# Antibody variants against a DUF4166 domain-containing protein

Target, a DUF4166 domain-containing protein from Actinomycetota: MQRSAPRETDAAPQLDGHWAVERRGGLLPPLIGVRKRIAGDRGVTVVGPLPGVPFRVHGLELRYEAPLSGFVDRLVPEVGGFSGRAFFHGFEYGTFALTKLERGERGVRS

Starting antibody Fv, heavy and light variable domains: VH: QITLKESGPTLVKPTQTLTLTCTFSGFPLSGPNMGVSWIRQPPGKALEWLASIYIYNVKRYNPSLKSRLTVTKDTSKNQVVLTMTNMDPVDTATYYCARSDDDVIDYWGQGTLVTVSS VL: DIQMTQSPSSLSTSVGDRVTITCRASQDILDDLAWYQQKPGKAPKLLIYDADLLESGVASRFSGSGSGTDFTFTISSLQPEDVATYFCQQYFFDPPTFGQGTKLEIK

Modelled complex:
Amino acid sequence: MQRSAPRETDAAPQLDGHWAVERRGGLLPPLIGVRKRIAGDRGVTVVGPLPGVPFRVHGLELRYEAPLSGFVDRLVPEVGGFSGRAFFHGFEYGTFALTKLERGERGVRS
Amino acid sequence: QITLKESGPTLVKPTQTLTLTCTFSGFPLSGPNMGVSWIRQPPGKALEWLASIYIYNVKRYNPSLKSRLTVTKDTSKNQVVLTMTNMDPVDTATYYCARSDDDVIDYWGQGTLVTVSS
Amino acid sequence: DIQMTQSPSSLSTSVGDRVTITCRASQDILDDLAWYQQKPGKAPKLLIYDADLLESGVASRFSGSGSGTDFTFTISSLQPEDVATYFCQQYFFDPPTFGQGTKLEIK
Repeated sequence: MQRSAPRETDAAPQLDGHWAVERRGGLLPPLIGVRKRIAGDRGVTVVGPLPGVPFRVHGLELRYEAPLSGFVDRLVPEVGGFSGRAFFHGFEYGTFALTKLERGERGVRS
Repeated sequence: QITLKESGPTLVKPTQTLTLTCTFSGFPLSGPNMGVSWIRQPPGKALEWLASIYIYNVKRYNPSLKSRLTVTKDTSKNQVVLTMTNMDPVDTATYYCARSDDDVIDYWGQGTLVTVSS
Repeated sequence: DIQMTQSPSSLSTSVGDRVTITCRASQDILDDLAWYQQKPGKAPKLLIYDADLLESGVASRFSGSGSGTDFTFTISSLQPEDVATYFCQQYFFDPPTFGQGTKLEIK
């Protein structure tokens, strides 16, 4: 089949959203409470109240900005979200999963 | 009942350091995403976020003002203290403390007008 | 920093009218947007969060909509107590930033 099909019916997997991050393997500590927010070609990795770590989106790659410009996450669609491979200067150091958070799951309001 | 109240000087001379205290009640700083934020509003201008402080002493600062800001807390007194150095007349504003919950500001203090003039 | 631009800057209308205020973000913020009401001489009050979720205890005549960069705040039937300045706030990117506000009056 040709890749020249209309873009509206051949759209890339939807990355927009709020995502919970879960460690799957590698030399990483548990990623408890780590989230990613993705909107268009930009996003932020967040751990609790800490300042967010911004990245740019290129297809299924999340490329972090300075001073963390050596870090790249590579995503693969899977049932229920994405799997991810974390790289530093091309060296894979871990793997994780992204599960989409629904609006009621993003935070707790008192 | 959730309340926050700002206290401190209402008149500060240029170059002086402003110290404001937020006294809050009706909630503890519990949970990693609940914090106290400082926001200011110059007369006739938009609100500007200054700093936030959370449980475990995690702090966030507006990058444009970070060199001038310090936020601290005293959990035994339910108080948060903002210090802003080298005040200038352009810093004249109403200063608010407020509760942040997952980055949404759901309760605000009444605010205190701080005037910076000679 | 993300610029939040509100329109109109002021609005004068009659009791019972439908009021619409817009907020535009300089880049995509999904639905991480709140609306606040500030009455003269008072602290702001949260009305809407996550673009369209009504805060507990807020009257149902207030609503929000939109996602991405374009957001709308609506009062379905204006009441006298709704005279205030309304402003939006994004919390997707650091630092959180606010719109300049829309002053709403009764003619």

The light chain lies across target strands carrying His18, Arg37 to Ala39 and Arg42 to Val44. Heavy CDR-H2 meets a target loop at Pro49, Leu50 and Pro51, while acidic antibody residues face target Arg103, Arg106 and Arg109. Antibody residues are labelled heavy or light and numbered sequentially along each chain. All structures and binding effects here are computed, with none measured.

## The Pro49 loop and the Ala39 strand

Step 1 applies heavy p.Arg60Trp + light p.Asp28Trp to the start and is predicted to impair binding greatly. Heavy Arg60 in CDR-H2 rests against target Pro51, and light Asp28 in CDR-L1 against target Ala39. With both tryptophans, the antibody cannot be placed reliably. Their bulk may be hard to accommodate, but neither is tested alone. The start remains the running best.

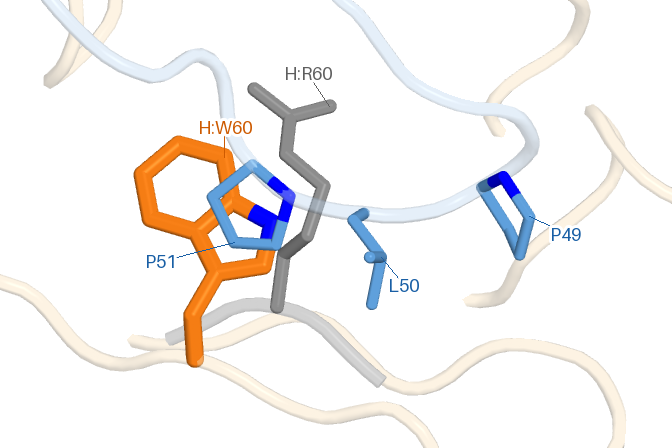
Heavy p.Arg60Trp beside target Pro49, Leu50 and Pro51, with the old side chain gray, the new one orange and the target blue. Here and below, any dashes link polar atoms that lie close in one sampled model; the discussion ignores those that don't recur across predictions.

Step 2, heavy p.Asp106Ser + light p.Leu30Ile, is computed to be unfavorable. In CDR-H3, heavy Asp106 forms a salt bridge with target Arg109, which neutral serine only grazes. In CDR-L1, light Ile30 keeps leucine's packing against target Asp16, Gly17 and Ala39 but loses His18. Either loss could matter, and both replacements are dropped.

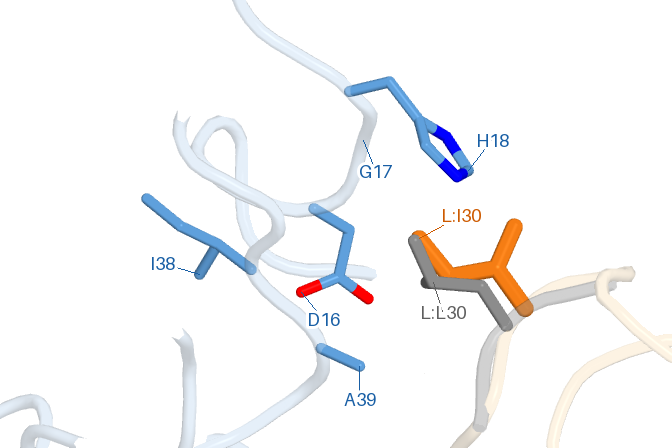
Light p.Leu30Ile with target Asp16 to His18, Ile38 and Ala39.

Step 3 tries light p.Asp28Thr + light p.Leu30Arg, and the variant is predicted to bind far worse. Both original residues touch target Ala39, but no dependable model shows the new contacts. A long cation may fit poorly where light Leu30 lies across the strands, although the threonine could also contribute. Neither is kept.

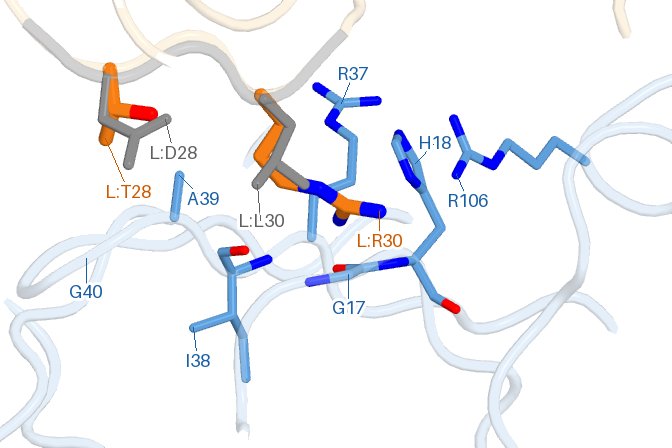
Light p.Asp28Thr + light p.Leu30Arg, overlaid on the earlier pose, near target His18, Arg37, Ala39 and Arg106.

In step 4, light p.Asp28Glu leaves predicted binding about the same. The longer acid still packs against target Ala39 and, in this model, no longer sits close to the like charge of target Asp16. That separation brings no evident benefit, so the start stays the running best.

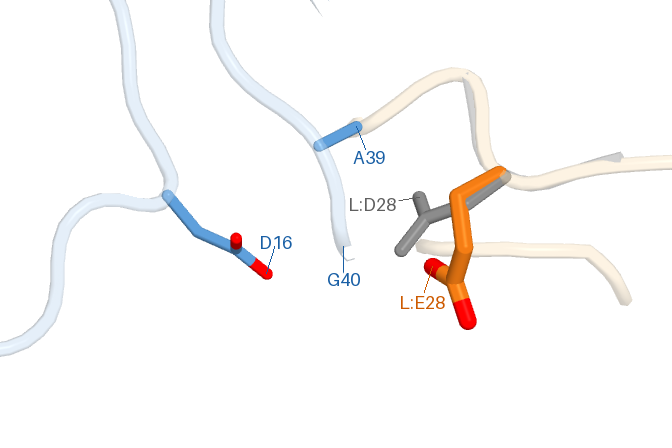
Light p.Asp28Glu near target Asp16, Ala39 and Gly40.

Step 5, heavy p.Tyr54Phe + heavy p.Val58Ile, is predicted to improve binding. These CDR-H2 positions keep their partners: target Pro49 for heavy 54, and target Pro49 and Leu50 for heavy 58. Removing a hydroxyl and adding a carbon makes the patch more hydrophobic, which plausibly suits a loop of proline and leucine. Their separate contributions are unknown, and the pair becomes the running best.

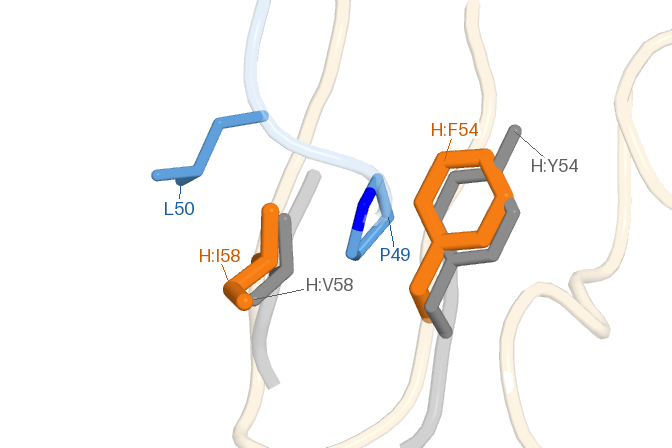
Heavy p.Tyr54Phe + heavy p.Val58Ile against target Pro49 and Leu50.

## Around Arg103 and the target strands

Step 6 makes light p.Leu53Ile and is computed to be roughly neutral. Either isomer at this CDR-L2 position only brushes target Arg103, so moving the branch point probably has little to act on. Leucine stays.

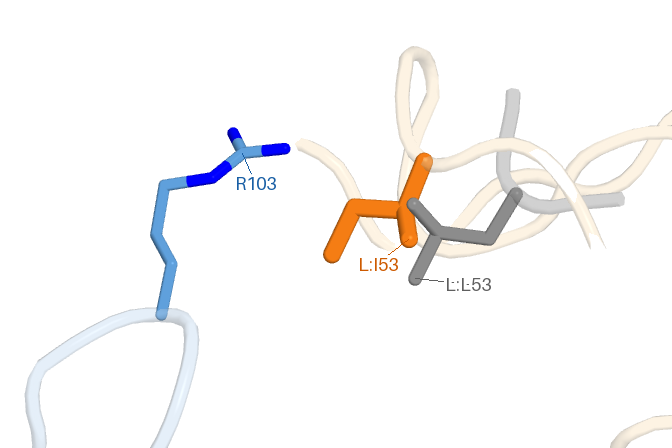
Light p.Leu53Ile beside target Arg103.

Step 7 combines light p.Asp50Gly + light p.Phe92Pro and is predicted to diminish binding sharply. In the running best, light Asp50 has a backbone hydrogen bond with target Arg103. Light Phe92 in CDR-L3 has one with target Arg37 and packs along Arg37 to Ala39. The variant yields no trustworthy binding geometry and is set aside. Glycine loosens a backbone, while proline constrains it and here removes an aromatic ring, so either could disturb these contacts.

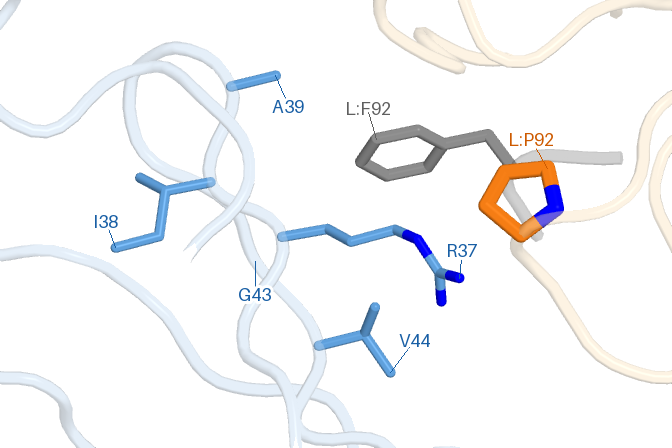
Light p.Phe92Pro with target Arg37 to Ala39, Gly43 and Val44.

With heavy p.Pro32Lys + light p.Asp28Glu, the step 8 variant is predicted to bind better. Heavy Pro32 in CDR-H1 has no lasting target contact, and lysine just reaches target Pro49. Light Glu28 stays against target Ala39, this time still near Asp16. The contacts do not explain the gain. Glutamate alone is neutral in step 4, which hints at the lysine or the combination, though the background differs. Both enter the running best.

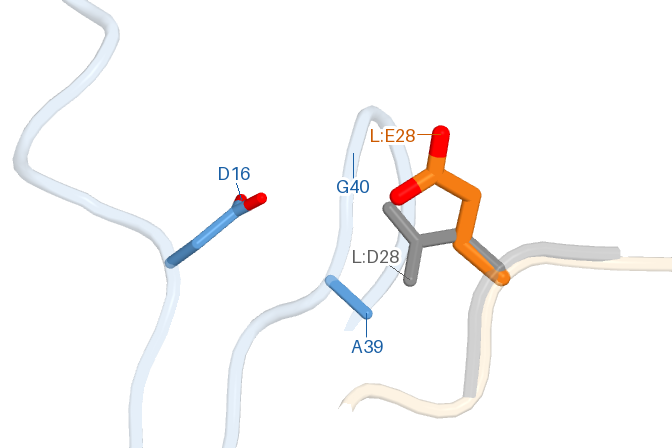
Light p.Asp28Glu alongside target Asp16, Ala39 and Gly40.

Step 9, light p.Phe93Met, is predicted to boost binding. The CDR-L3 phenylalanine lies against target Arg42 and Val44, whereas methionine settles on Gly43. Elsewhere, heavy Arg60 gains a hydrogen bond to the target Pro49 backbone, and heavy Asp103 a salt bridge with target Arg37, while light Gln27 lets go of target Arg42. A flexible, unbranched side chain may fit over the glycine and let the heavy chain seat more closely. This variant is the new running best.

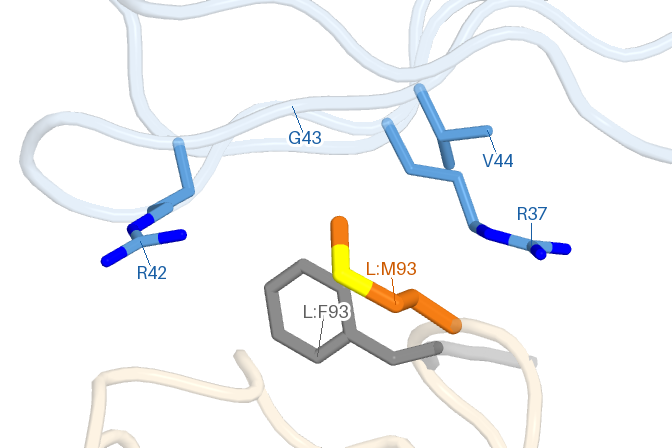
Light p.Phe93Met among target Arg37, Arg42, Gly43 and Val44.

## Pro51 and the Arg109 tail

Step 10 introduces heavy p.Arg60Gly + light p.Glu55Arg, a pair predicted to impair binding. Glycine gives up the hydrogen bond to target Pro49 and the packing on Pro51. The charge reversal in CDR-L2 removes light Glu55's salt bridge with target Arg109, and heavy Asp106 loses its bridge to that arginine too. Losses at either site could account for the result, and the pair is discarded.

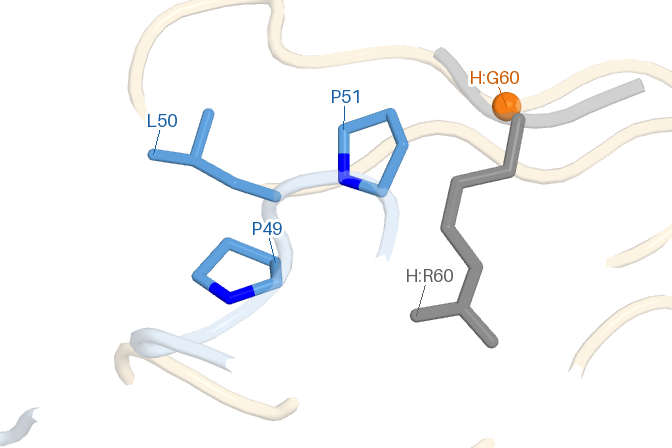
Heavy p.Arg60Gly at target Pro49, Leu50 and Pro51.

Step 11, heavy p.Arg60Tyr alone, is computed to be strongly unfavorable. Tyrosine still covers target Pro51 but lacks the hydrogen bond to the Pro49 backbone. A new salt bridge between light Asp32 and target Arg37 does not compensate. Packing alone seems insufficient here, and arginine's reach, charge or ability to donate hydrogen bonds probably matters. The running best keeps arginine.

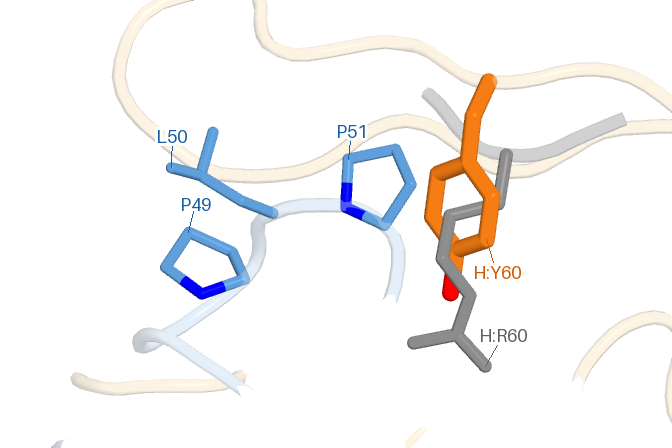
Heavy p.Arg60Tyr next to target Pro49 to Pro51.

In step 12, heavy p.Asp101Ser + light p.Leu53Gln makes little difference to predicted binding. Heavy Asp101 in CDR-H3 leans on target Arg109 and hydrogen-bonds to the Ser110 backbone, and serine does neither. Light Gln53 remains at the fringe of target Arg103, while light Asp50 loses its backbone bond to that residue. These contacts may contribute less than their appearance suggests. The running best is unchanged.

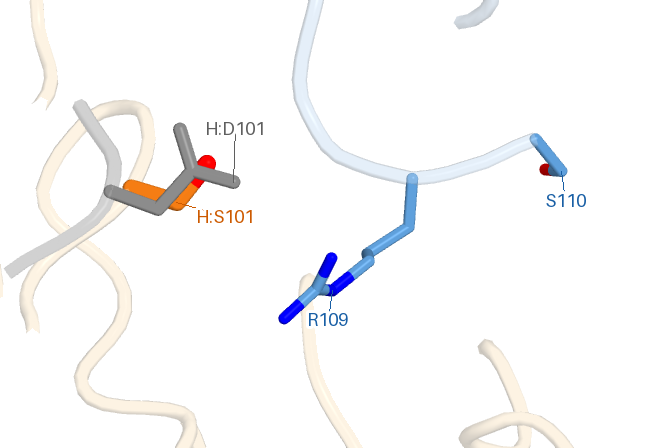
Heavy p.Asp101Ser with target Arg109 and Ser110.

## Strand and loop contacts and their margins

Step 13 pairs heavy p.Ile58Leu + light p.Met93Tyr and is predicted to diminish binding greatly. Heavy Leu58 retains contact with target Pro49 and Leu50. Light Tyr93 lies on target Val44 instead of Gly43, light Gln27 returns to target Arg42, and heavy Asp101 gains a salt bridge with target Arg109. The light chain arrangement recalls that with Phe93, suggesting that a ring seats less well, but the leucine may share responsibility. Despite the added contacts, the pair is not kept.

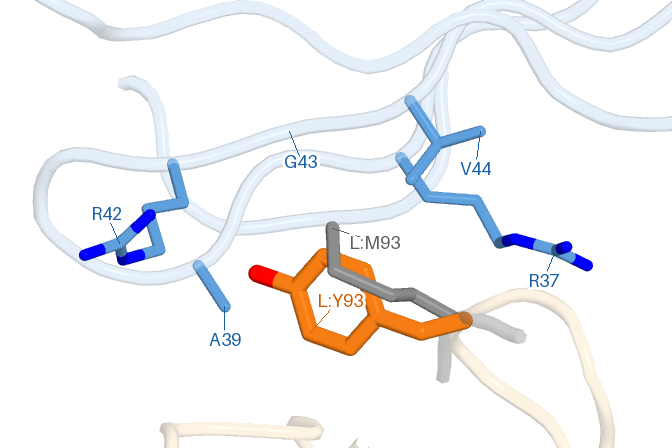
Light p.Met93Tyr near target Arg37, Ala39 and Arg42 to Val44.

Step 14 repeats light p.Leu53Ile on the current running best, with essentially no computed effect. Isoleucine now packs against target Arg103, where leucine makes only glancing contact. Together with steps 6 and 12, this suggests a tolerant position. The replacement is not carried forward.

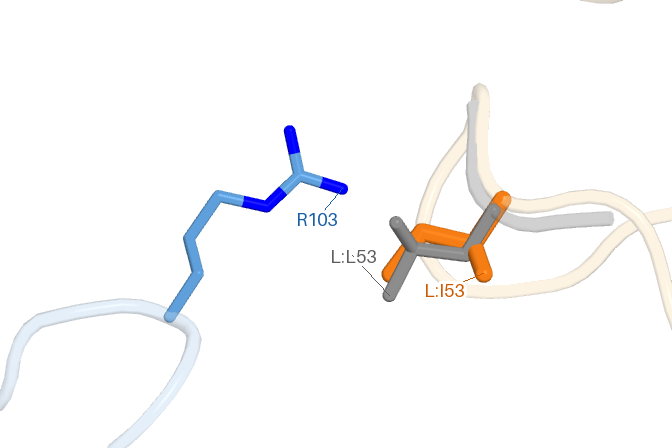
Light p.Leu53Ile and target Arg103.

After heavy p.Asn33Gln in step 15, the antibody is predicted to bind about as well as before. The CDR-H1 asparagine skims target Gly48 and Pro49, and the longer amide skims Val108 instead. Light Gln27 also regains packing on target Arg42. Exchanging marginal contacts apparently changes little, and asparagine stays.

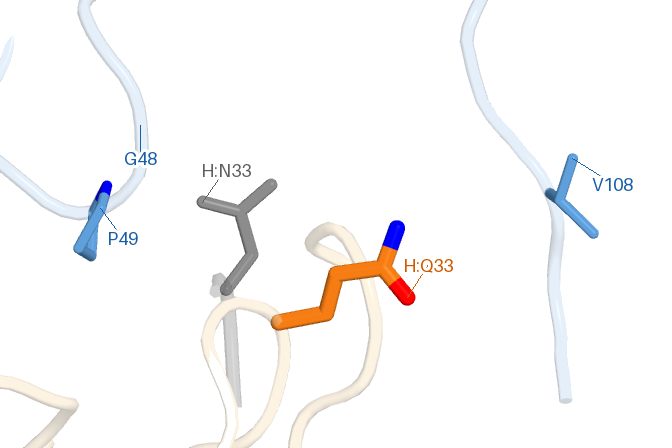
Heavy p.Asn33Gln with target Gly48, Pro49 and Val108.

Step 16, heavy p.Phe54Leu + light p.Glu28Asp, gives a variant predicted to bind much worse. Leucine still touches target Pro49, and aspartate still sits by target Ala39 and Asp16. However, heavy Arg60 loses its bond to the target Pro49 backbone, and heavy Asp103 its bridge to target Arg37. Since the two acids perform alike in step 4, loss of the flat ring against proline is the likelier cause, though it is not isolated. Neither replacement is retained.

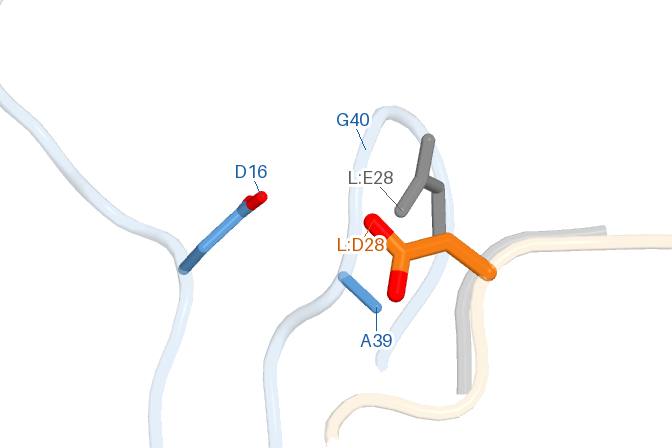
Light p.Glu28Asp by target Asp16, Ala39 and Gly40.

Step 17 brings light p.Ile29Val + light p.Pro96Ile and is computed to be about neutral. Light 29 in CDR-L1 hardly meets target Ala39 with either side chain, and light 96 in CDR-L3 has no persistent partner on the target. Light Glu28 gains a hydrogen bond to the target Gly40 backbone, while the same heavy Arg60 and Asp103 interactions disappear as in step 16. Their loss alone therefore seems insufficient to explain that step's large decline. The running best stands.

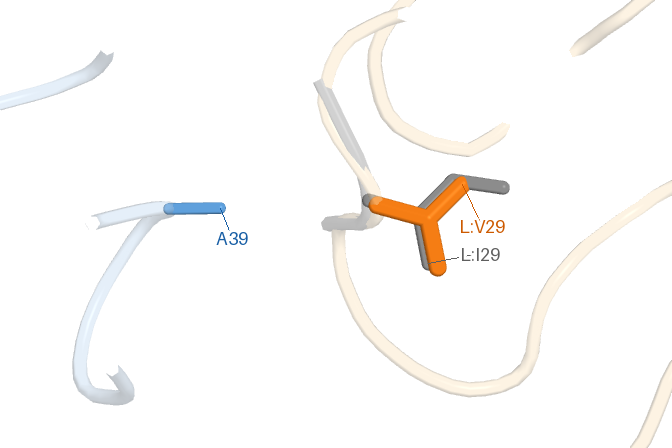
Light p.Ile29Val beside target Ala39.

In step 18, heavy p.Val104Gln + light p.Glu28Leu leaves predicted binding much as it is. Heavy Gln104 in CDR-H3 keeps valine's packing on target Arg109 and adds a hydrogen bond. Light Leu28 keeps contact with target Ala39 and removes the like charge near Asp16. Both look helpful, so the contacts do not explain the flat result. Neither is adopted.

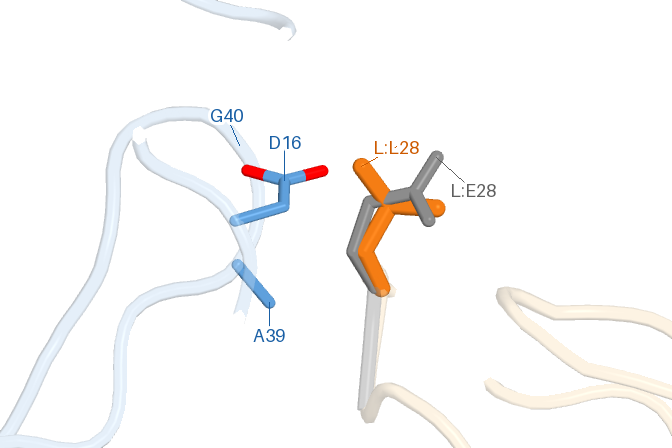
Light p.Glu28Leu near target Asp16, Ala39 and Gly40.

## The whole interface

The best design overall is the step 9 variant, predicted to bind far better than the start. It carries heavy p.Pro32Lys + heavy p.Tyr54Phe + heavy p.Val58Ile + light p.Asp28Glu + light p.Phe93Met.

Its sequence: VH: QITLKESGPTLVKPTQTLTLTCTFSGFPLSGKNMGVSWIRQPPGKALEWLASIFIYNIKRYNPSLKSRLTVTKDTSKNQVVLTMTNMDPVDTATYYCARSDDDVIDYWGQGTLVTVSS VL: DIQMTQSPSSLSTSVGDRVTITCRASQEILDDLAWYQQKPGKAPKLLIYDADLLESGVASRFSGSGSGTDFTFTISSLQPEDVATYFCQQYFMDPPTFGQGTKLEIK

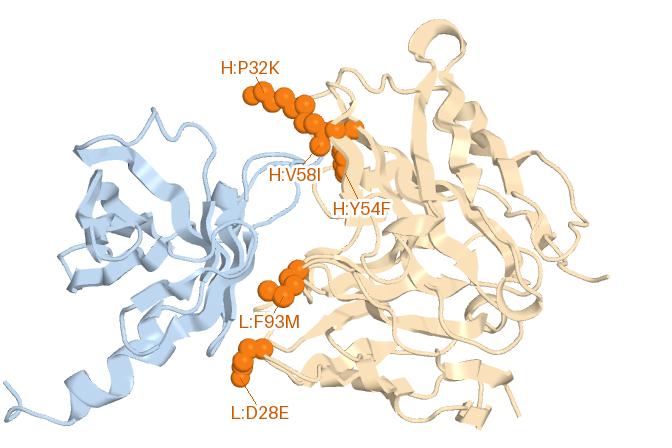
The final complex, with the target pale blue, the antibody pale orange and side chains that differ from the start as orange spheres.

At the target's Pro49 to Pro51 loop, the predictions favor a nonpolar ring and a branched hydrophobe, heavy Phe54 and Ile58, beside heavy Arg60, which can both pack and reach the target backbone. Along the strands, they favor flexible light Met93 over phenylalanine, with hydrophobic light Leu30 and aromatic light Phe92 retained. Facing target Arg109, they favor keeping the acids heavy Asp106 and light Glu55. Of these preferences, only heavy Arg60 and light Met93 rest on single replacements. Light Asp31, Asp32 and Asp52 supply further modelled salt bridges at target Arg103 or Arg106 but are never varied.

There appears to be more freedom at light 28 and 53 and at heavy 33, 101 and 104. The predictions argue against replacing heavy Arg60, and against combinations that remove the acids bridging target Arg109, take the ring from heavy 54, or put arginine at light 30, proline at light 92 or tyrosine at light 93.